Scientist: The target is a bacterial PAS domain-containing protein: MADDHEADRIRAQARHLLRDGTIGNTLVATSGHIDAPIAVRAPDGRLHSWFVPVTVGNQLAGFFQFQREGTYMRFSSFARRPGELAGCPAAADWLDPDRIRTHAEVRRRSDETSGTPFLTYDRTPDRLVWAVPLTDAHGGVRLVFVVGETVYAPPPEGTYD

The starting minibinder is: MKKVYALIPKKNQVKGMDTAMENDFRVDLVLKDGKLYLQFKTEKDAKEFVKRFGKELELKLEN

Computed backbone of the complex, before any changes:
């Protein structure tokens, strides 16, 4: 309930920034649709930021990121050239939890149940990934990370370099 | 990993993002301490971009 009001406020702020023409690139400024914000969780599970997708048609052209209290953090583009959607991921692969869980199946063991995906980051906040929890028959939980069709296990702590 | 930033005036940010796209530079537009920056993955990319477009876009490289 409170998160829904915050998400609505974040979405409105993203629309304002885009409409004002001060944040973004020409493609998203002219053709972008601001979709529902998604909470980004830090590795410790706390709300870190808001991911605000910008779509053009069925493709994810870019995104805004906002601090949890609503201050703009950054804008990033998936588009490679102005006016060009080639190279943009399909929006559903980034935004549809069922598609994300389906990708995670390549690493699911037969005694595991997949849980609700959540957006987090891998090592640094600019490496946004979906985490899919996998719970085994004994209640043990592990995560797999999903970025589009790429699925991998998180690196163990202390092997980051 | 060390991220490299170039300060960009607000009036130039859309053109800066478009210029980066047109020339195959991957940048994010970030807000840091109330100022807008282009964030680059490498110092090499930041230096090259600023060398080529810094006067036009009024960029200032920071580290």
């Amino acid at each position: 309930m409170a998160d829904d009001h915050e998400a609505d406020r974040i979405r409105a702020q993203a629309r304002h920034l885009l409409r004002d023409g001060t944040i973004g690139n020409t493609l998203v400024a002219t053709s972008g649709h601001i979709d529902a914000p998604i909470a980004v969780r830090a590795p410790d599970g706390r709300l870190h930021s808001w991911f605000v997708p910008v779509t053009v048609g069925n493709q994810l052209a870019g995104f805004f990121q906002f601090q949890r209290e609503g201050t703009y953090m950054r804008f990033s583009s998936f588009a490679r050239r102005p006016g060009e959607l080639a190279g943009c991921p399909a929006a559903a692969d980034w935004l549809d939890p069922d598609r994300i869980r389906t990708h995670a199946e390549v690493r699911r063991r037969s005694d595991e149940t997949s849980g609700t995906p959540f957006l987090t980051y891998d090592r640094t906040p600019d490496r946004l990934v979906w985490a899919v929890p996998l719970t085994d028959a004994h209640g043990g939980v592990r995560l797999v990370f999903v970025v589009g069709e790429t699925v991998y296990a998180p690196p163990p702590e202390g092997t980051y370099d | 990993m060390k991220k490299v930033y170039a300060l960009i005036p607000k009036k130039n940010q859309v053109k800066g993002m478009d210029t980066a796209m047109e020339n195959d530079f991957r940048v994010d537009l970030v807000l840091k301490d109330g100022k807008l920056y282009l964030q680059f993955k490498t110092e090499k990319d930041a230096k090259e971009f600023v060398k080529r477009f810094g006067k036009e876009l009024e960029l200032k490289l920071e580290n």

Every structure and outcome here is the output of a prediction model, and none is a measurement.

Is it true that K10→R/R26→D would leave binding to the target unaffected?

Colleague: No, predicted binding drops. Both are binder loop positions: K10 rests against target T22, while R26 hydrogen-bonds to the backbone of target S77 and A79. Aspartate would remove a like-charge pairing with target R80, but its side chain cannot donate those bonds. The mutant has no reliable pose, so that explanation is an inference.

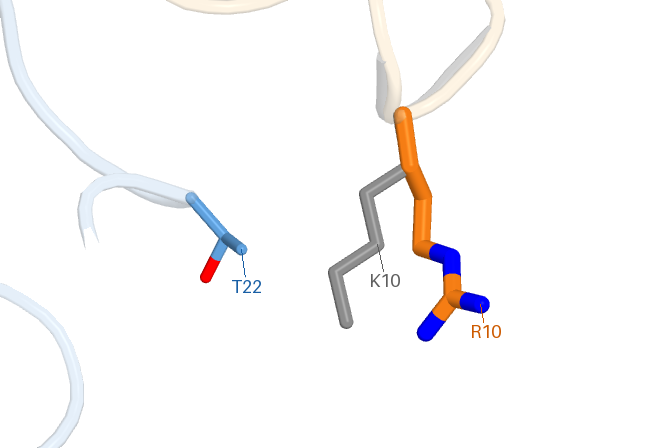
K10→R beside target T22, overlaid on the earlier pose, with the old side chain gray, the new one orange and target residues blue. These views use one predicted model apiece and draw its polar contacts as dashes; the description keeps to bonds found in a majority of the models.

Scientist: What happens when the binder carries M17→A/D28→N?

Colleague: Predicted binding deteriorates, and the model cannot place the binder with confidence. M17, in the binder's first helix, lies against target N25 and F75. D28, in its second strand, forms a salt bridge with target R74 and a hydrogen bond with S76. Alanine gives up bulk and asparagine gives up charge; either loss could matter.

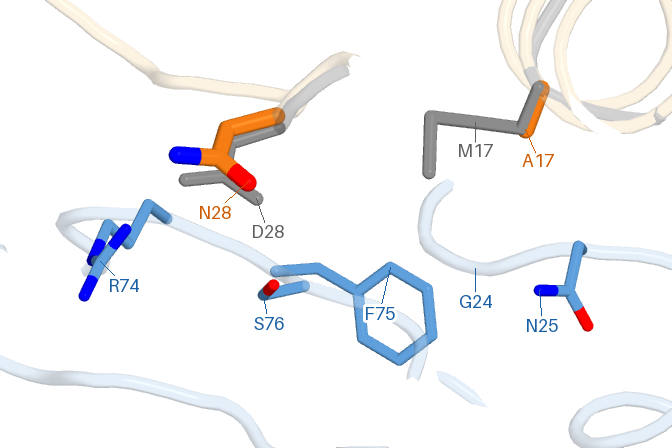
M17→A/D28→N overlaid on the earlier pose, near target N25, R74, F75 and S76.

Scientist: Describe the change in predicted affinity from K10→E/R26→K.

Colleague: Predicted affinity falls, with no dependable pose. Glutamate reverses the charge beside target T22. Lysine keeps position 26 positive but lacks arginine's branched hydrogen-bonding tip, which may be what the target backbone needs. The two effects cannot be separated.

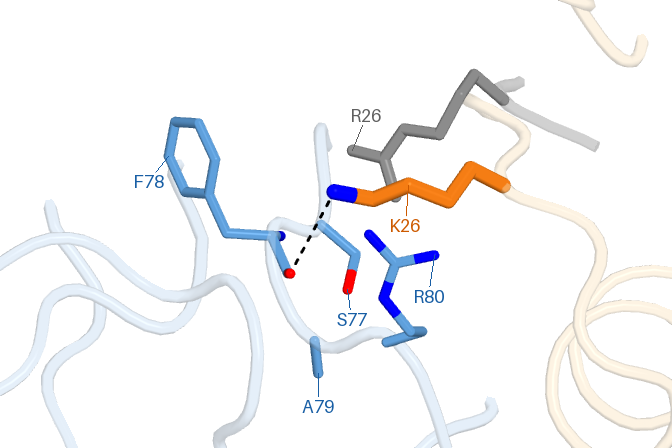
R26→K near target S77, F78, A79 and R80.

Scientist: Where does K10→R/L29→E land relative to the best design so far?

Colleague: Below it in predicted binding, and its placement is uncertain. Binder L29, in the second strand, packs against target I23 and hydrogen-bonds through the backbone with Y72 and F75. A charge probably suits that hydrophobic spot poorly, though the arginine beside target T22 may contribute.

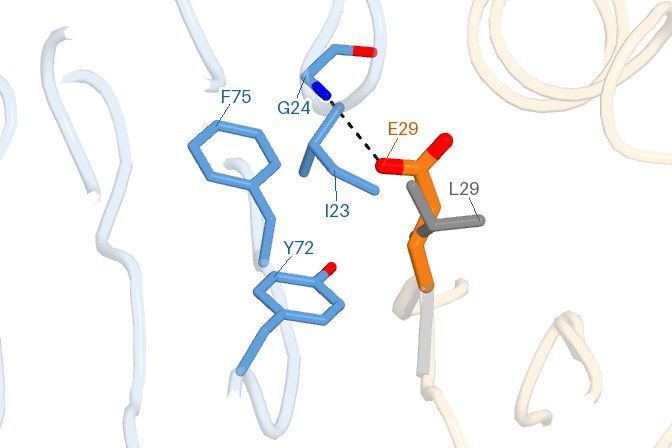
L29→E near target I23, G24, Y72 and F75.

Scientist: Does M21→P/V30→S hurt binding?

Colleague: Yes, it is predicted to, and no clear pose emerges. Binder M21 reaches from the helix to target N25 and the loop from A79 to P82. Proline would lose that reach and could kink the helix. Binder V30 only grazes target Y72 to R74, but serine is also less suited to a strand.

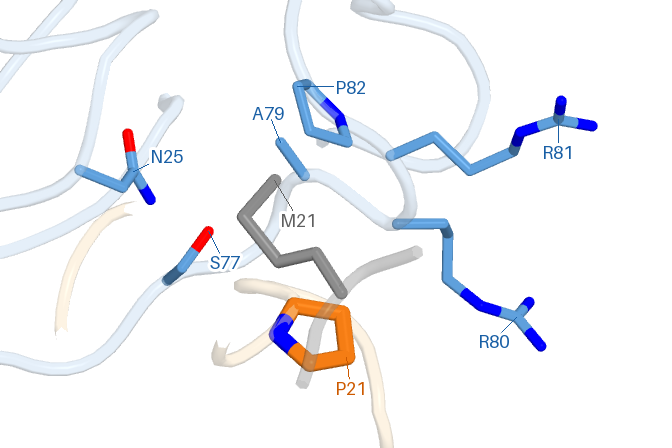
M21→P overlaid on the earlier pose, near target N25 and A79 to P82.

Scientist: Is binding preserved, improved or reduced following M17→I/L31→P?

Colleague: Reduced, in the prediction, with the docking unresolved. Binder L31 leans on target Y72 and pairs backbone to backbone with M73. Proline has no amide hydrogen and may disrupt that strand pairing. Branched isoleucine may also fit target N25 and F75 less well than flexible M17.

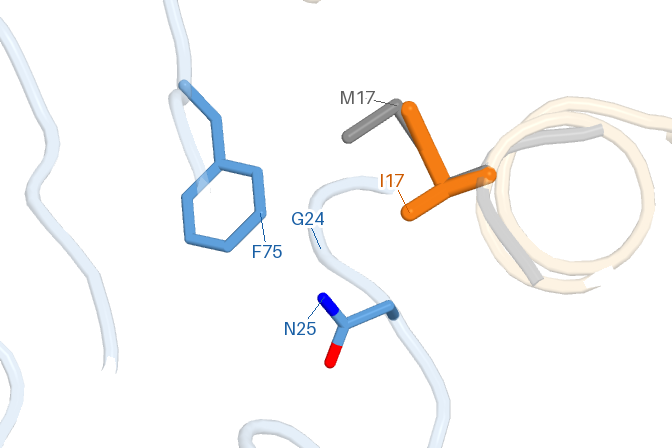
M17→I overlaid on the earlier pose, near target G24, N25 and F75.

Scientist: Is it true that D18→L/M21→L would leave binding unaffected?

Colleague: No, modelled binding drops and the pose becomes uncertain. Binder D18, in the helix, hydrogen-bonds to target T26, including its backbone, and touches P82. A leucine side chain cannot make those bonds. At 21, leucine stays hydrophobic but may not follow the target's loop as methionine does.

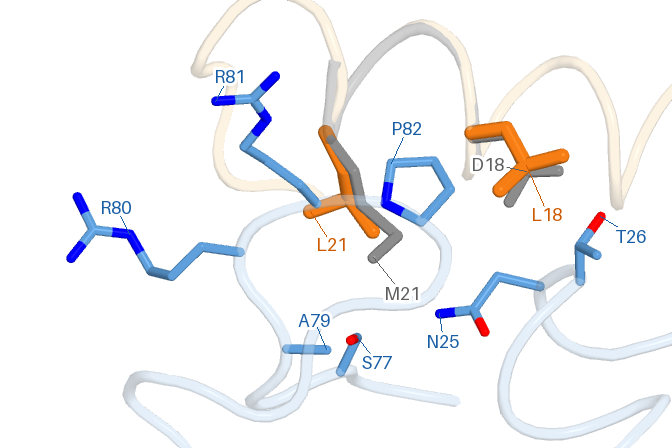
D18→L/M21→L overlaid on the earlier pose, near target N25, T26 and A79 to P82.

Scientist: What happens with Q13→F/L36→A?

Colleague: Binding probably deteriorates; the model finds no convincing arrangement. The binder's helical Q13 hydrogen-bonds to the backbone of target T22 and G24, which phenylalanine cannot do. L36, in the third strand, packs against target I23, and alanine is probably too short to reach it.

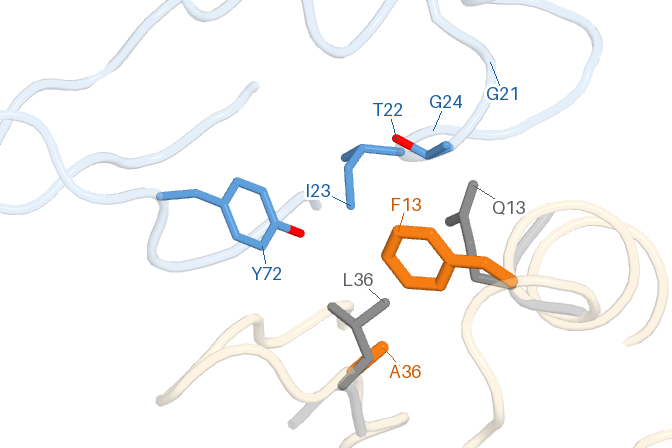
Q13→F/L36→A overlaid on the earlier pose, near target G21 to G24 and Y72.

Scientist: How does predicted affinity change with D18→E/R26→E?

Colleague: It falls, again without a trustworthy pose. Glutamate keeps the charge at 18, but its extra length may misalign the bonds to target T26. At 26, any attraction to target R80 would come at the cost of arginine's bonds to the target backbone.

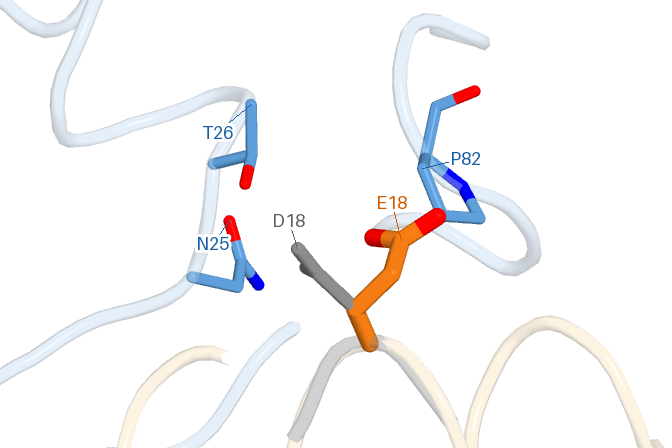
D18→E overlaid on the earlier pose, near target N25, T26 and P82.

Scientist: Where does D24→G/L36→M land against the best design so far?

Colleague: Far above it in predicted binding, so both mutations carry forward. Binder L36 touched target I23, whereas the longer M36 lies against Y72, and methionine suits an aromatic neighbour. Binder position 24 makes no lasting target contact before or after, though glycine might ease its loop's shape.

The helix contacts shift too. Binder V14 gains target T22 and M17 gains target G24, while Q13 loses its packing on T22 and I23 and its bond to G24. Neither mutation can be credited alone.

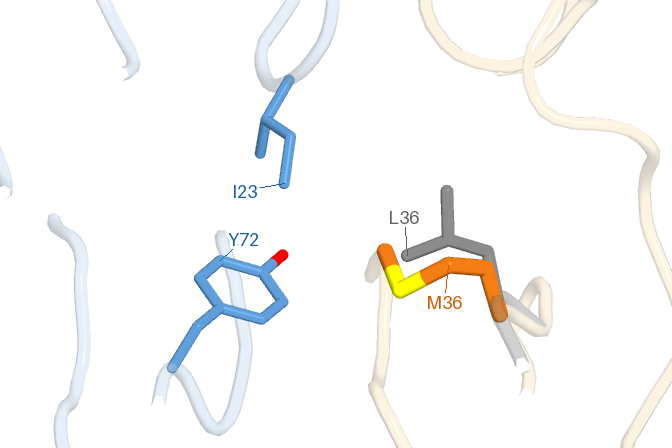
L36→M beside target I23 and Y72.

Scientist: Does K3→R/M21→G hurt that new design's binding?

Colleague: Yes, severely in the prediction, leaving no reliable pose. K3, in a binder loop, forms a salt bridge with target D126, which arginine could in principle keep. Glycine is the likelier cause, since it removes all side-chain packing against target N25 and A79 to P82 and may loosen the helix.

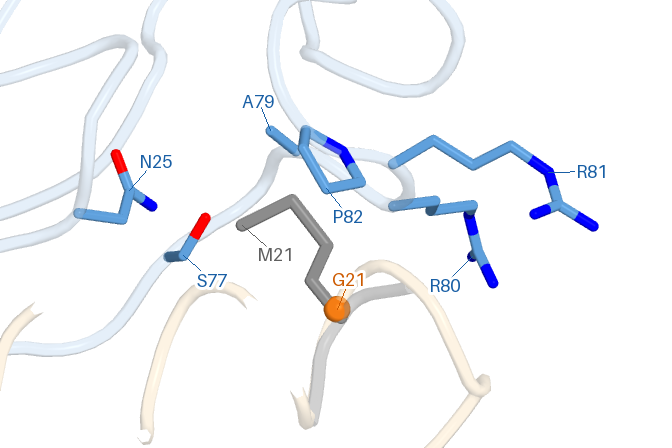
M21→G overlaid on the earlier pose, near target N25 and A79 to P82.

Scientist: Is binding preserved, improved or reduced following V14→I/Q39→E?

Colleague: Predicted binding is improved, and this becomes the best design so far. In the binder's helix, V14 touched target T22 and N25; the slightly larger isoleucine covers the whole stretch from G21 to N25. In the third strand, Q39 only brushed target D126, whereas E39 forms a salt bridge with R74, also the partner of binder D28. Fuller packing and complementary charge could each contribute.

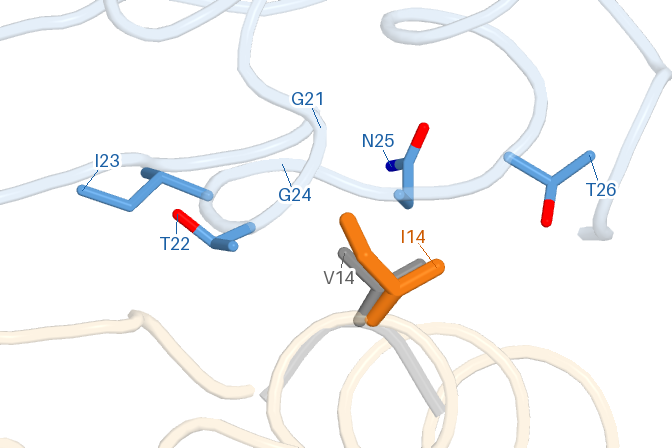
V14→I beside target G21 to T26.

Scientist: Is it true that E22→R/L31→I would leave binding unaffected?

Colleague: No, computed binding drops sharply, and the binder has no settled position. Its helical E22 rests on target P82, so arginine would put a positive charge near target R80 and R81. Isoleucine branches closer to the backbone than L31 and might fit target Y72 less well. The old contacts do not clearly explain so large a loss.

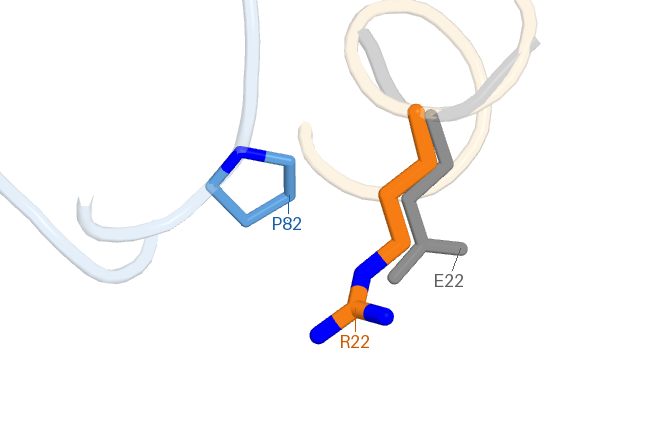
E22→R overlaid on the earlier pose, beside target P82.

Scientist: What happens when the binder carries I14→K/E39→S?

Colleague: Predicted binding deteriorates greatly. K14 touches target T26 in place of the stretch from G21 to N25, and S39 has no lasting contact, so its bridge to target R74 is gone. Binder K10 also leaves target T22. Binder D18, M21 and R26 pick up target N25, L27 and F78 respectively, but these apparently do not compensate.

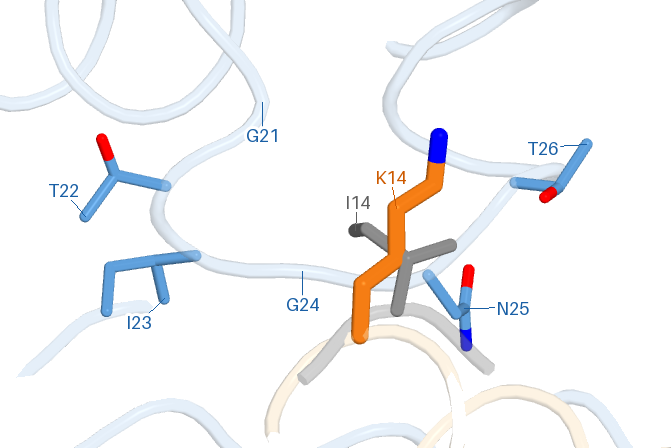
I14→K near target G21 to T26.

Scientist: Describe the change in predicted affinity from L29→K/E39→A.

Colleague: Predicted affinity falls steeply, with no credible pose. Lysine brings a charge to the hydrophobic contact with target I23, and alanine cannot form the bridge to target R74. Mutants with either charge at 29 have now fared badly, though each had another mutation.

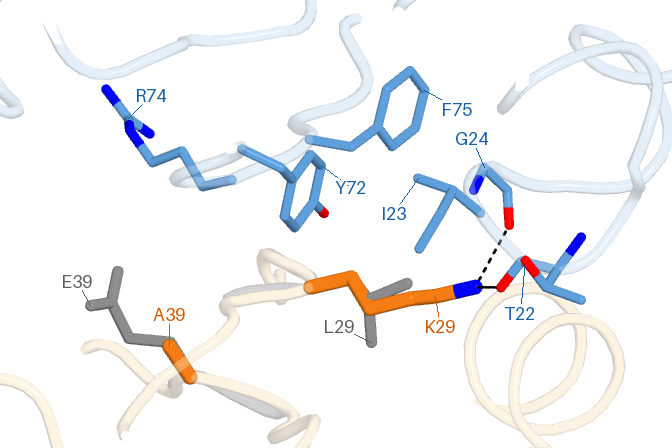
L29→K/E39→A near target I23, Y72, R74 and F75.

Scientist: Where does D28→E/L29→E land against the best design so far?

Colleague: Far below it in modelled binding, and its docking is unclear. Glutamate at 28 keeps the charge but may overshoot target R74 and S76. At 29, it again puts a carboxylate beside target I23, where shedding water to pair the strands would probably be costly.

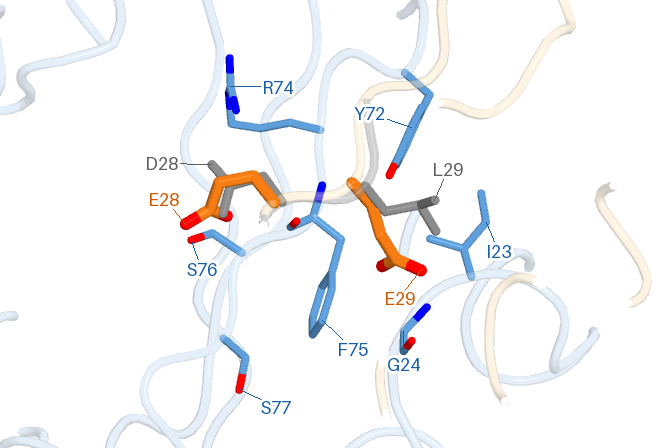
D28→E/L29→E overlaid on the earlier pose, near target I23 and Y72 to S77.

Scientist: Does D18→K/R26→D hurt binding?

Colleague: Yes, the predicted loss is large, and no firm pose remains. Lysine cannot accept hydrogen bonds from target T26 as D18 can. Binder R26 by now bonds only to the backbone of target A79, and aspartate is unlikely to replace that link.

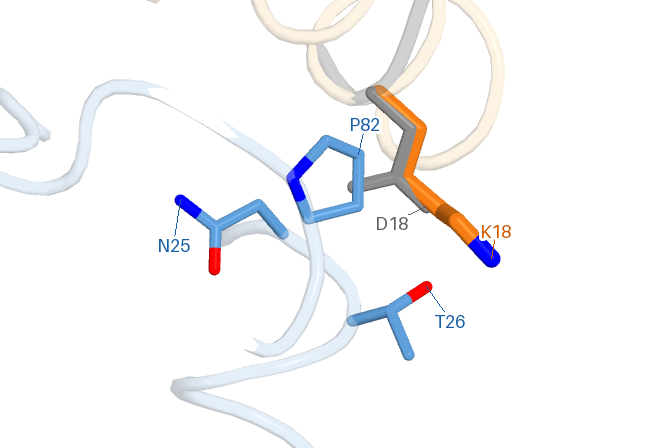
D18→K overlaid on the earlier pose, near target N25, T26 and P82.

Scientist: Is binding preserved, improved or reduced following K10→E/E39→R?

Colleague: Greatly reduced, by prediction, with the placement in doubt. Arginine at 39 would face target R74 with a like charge, plausibly turning attraction into repulsion. Glutamate at 10 may also disturb the packing against target T22.

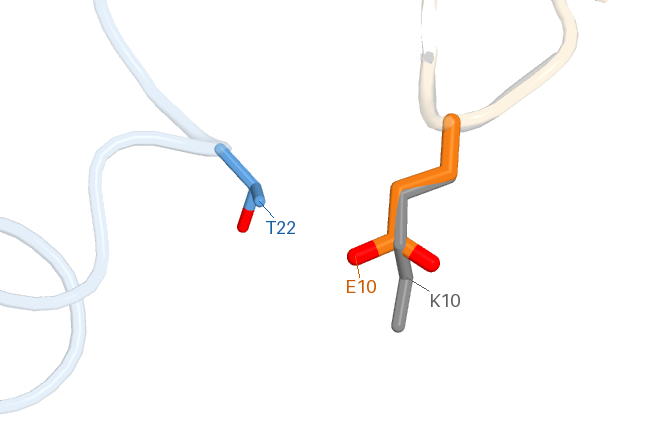
K10→E overlaid on the earlier pose, beside target T22.

Scientist: Is it true that R26→K/E39→S would leave binding unaffected?

Colleague: No, predicted binding drops a long way, without a dependable pose. Serine cannot keep the salt bridge to target R74, and lysine may not reproduce arginine's bond to target A79. Both mutations appeared in earlier weaker mutants, but neither is seen alone.

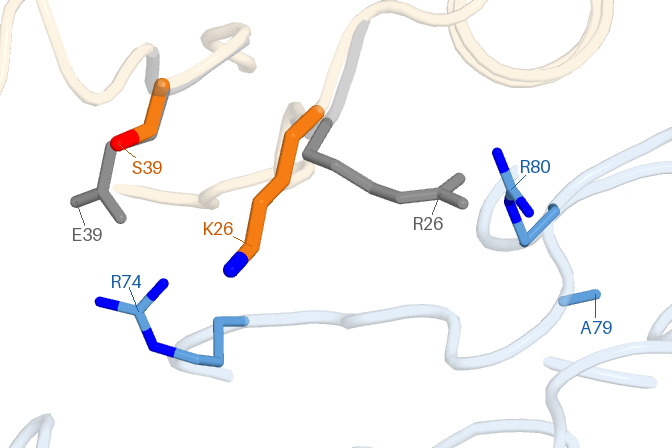
R26→K/E39→S overlaid on the earlier pose, near target R74, A79 and R80.

Scientist: Which design is best overall?

Colleague: The one carrying V14→I/D24→G/L36→M/Q39→E. Its predicted binding is far better than the starting design's, and its interface is confidently modelled. Its sequence is: MKKVYALIPKKNQIKGMDTAMENGFRVDLVLKDGKMYLEFKTEKDAKEFVKRFGKELELKLEN

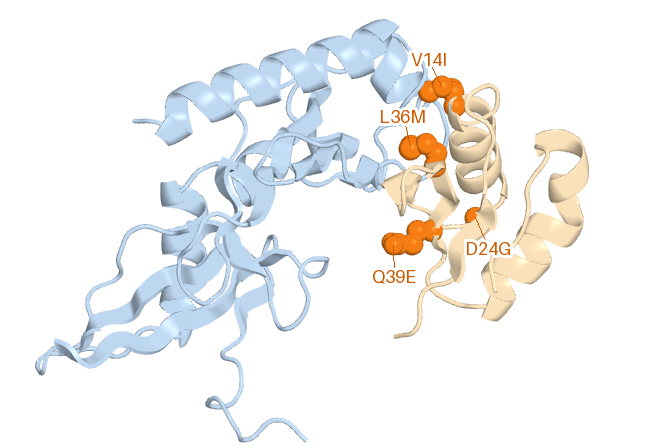
The final complex, with the target pale blue, the binder pale orange and side chains that differ from the start as orange spheres.

Scientist: What does this target want from a binder?

Colleague: The predictions favor a strand that pairs with the target's Y72 to F75 stretch, with hydrophobic L29 and L31 against target I23 and Y72. Binder M36 touches both of those in the final model. They also favor acidic side chains at binder 28 and 39, facing target R74.

Along the binder's helix, they favor isoleucine at 14 against target G21 to N25, flexible methionines at 17 and 21, and a short hydrogen-bond acceptor, D18, at target T26. In the loops, the best design keeps R26 bonded to target A79 and K3 paired with target D126, and has glycine at 24 without a lasting target contact.

Since mutations always come in pairs, the individual preferences are inferences. The predictions argue against charges at 14 or 29, proline in the contacting helix or strand, shrinking the hydrophobic side chains, and removing or reversing the negative charges beside target R74. Even conservative swaps at 18, 21, 26, 28 and 31 appear only in mutants predicted to bind less well.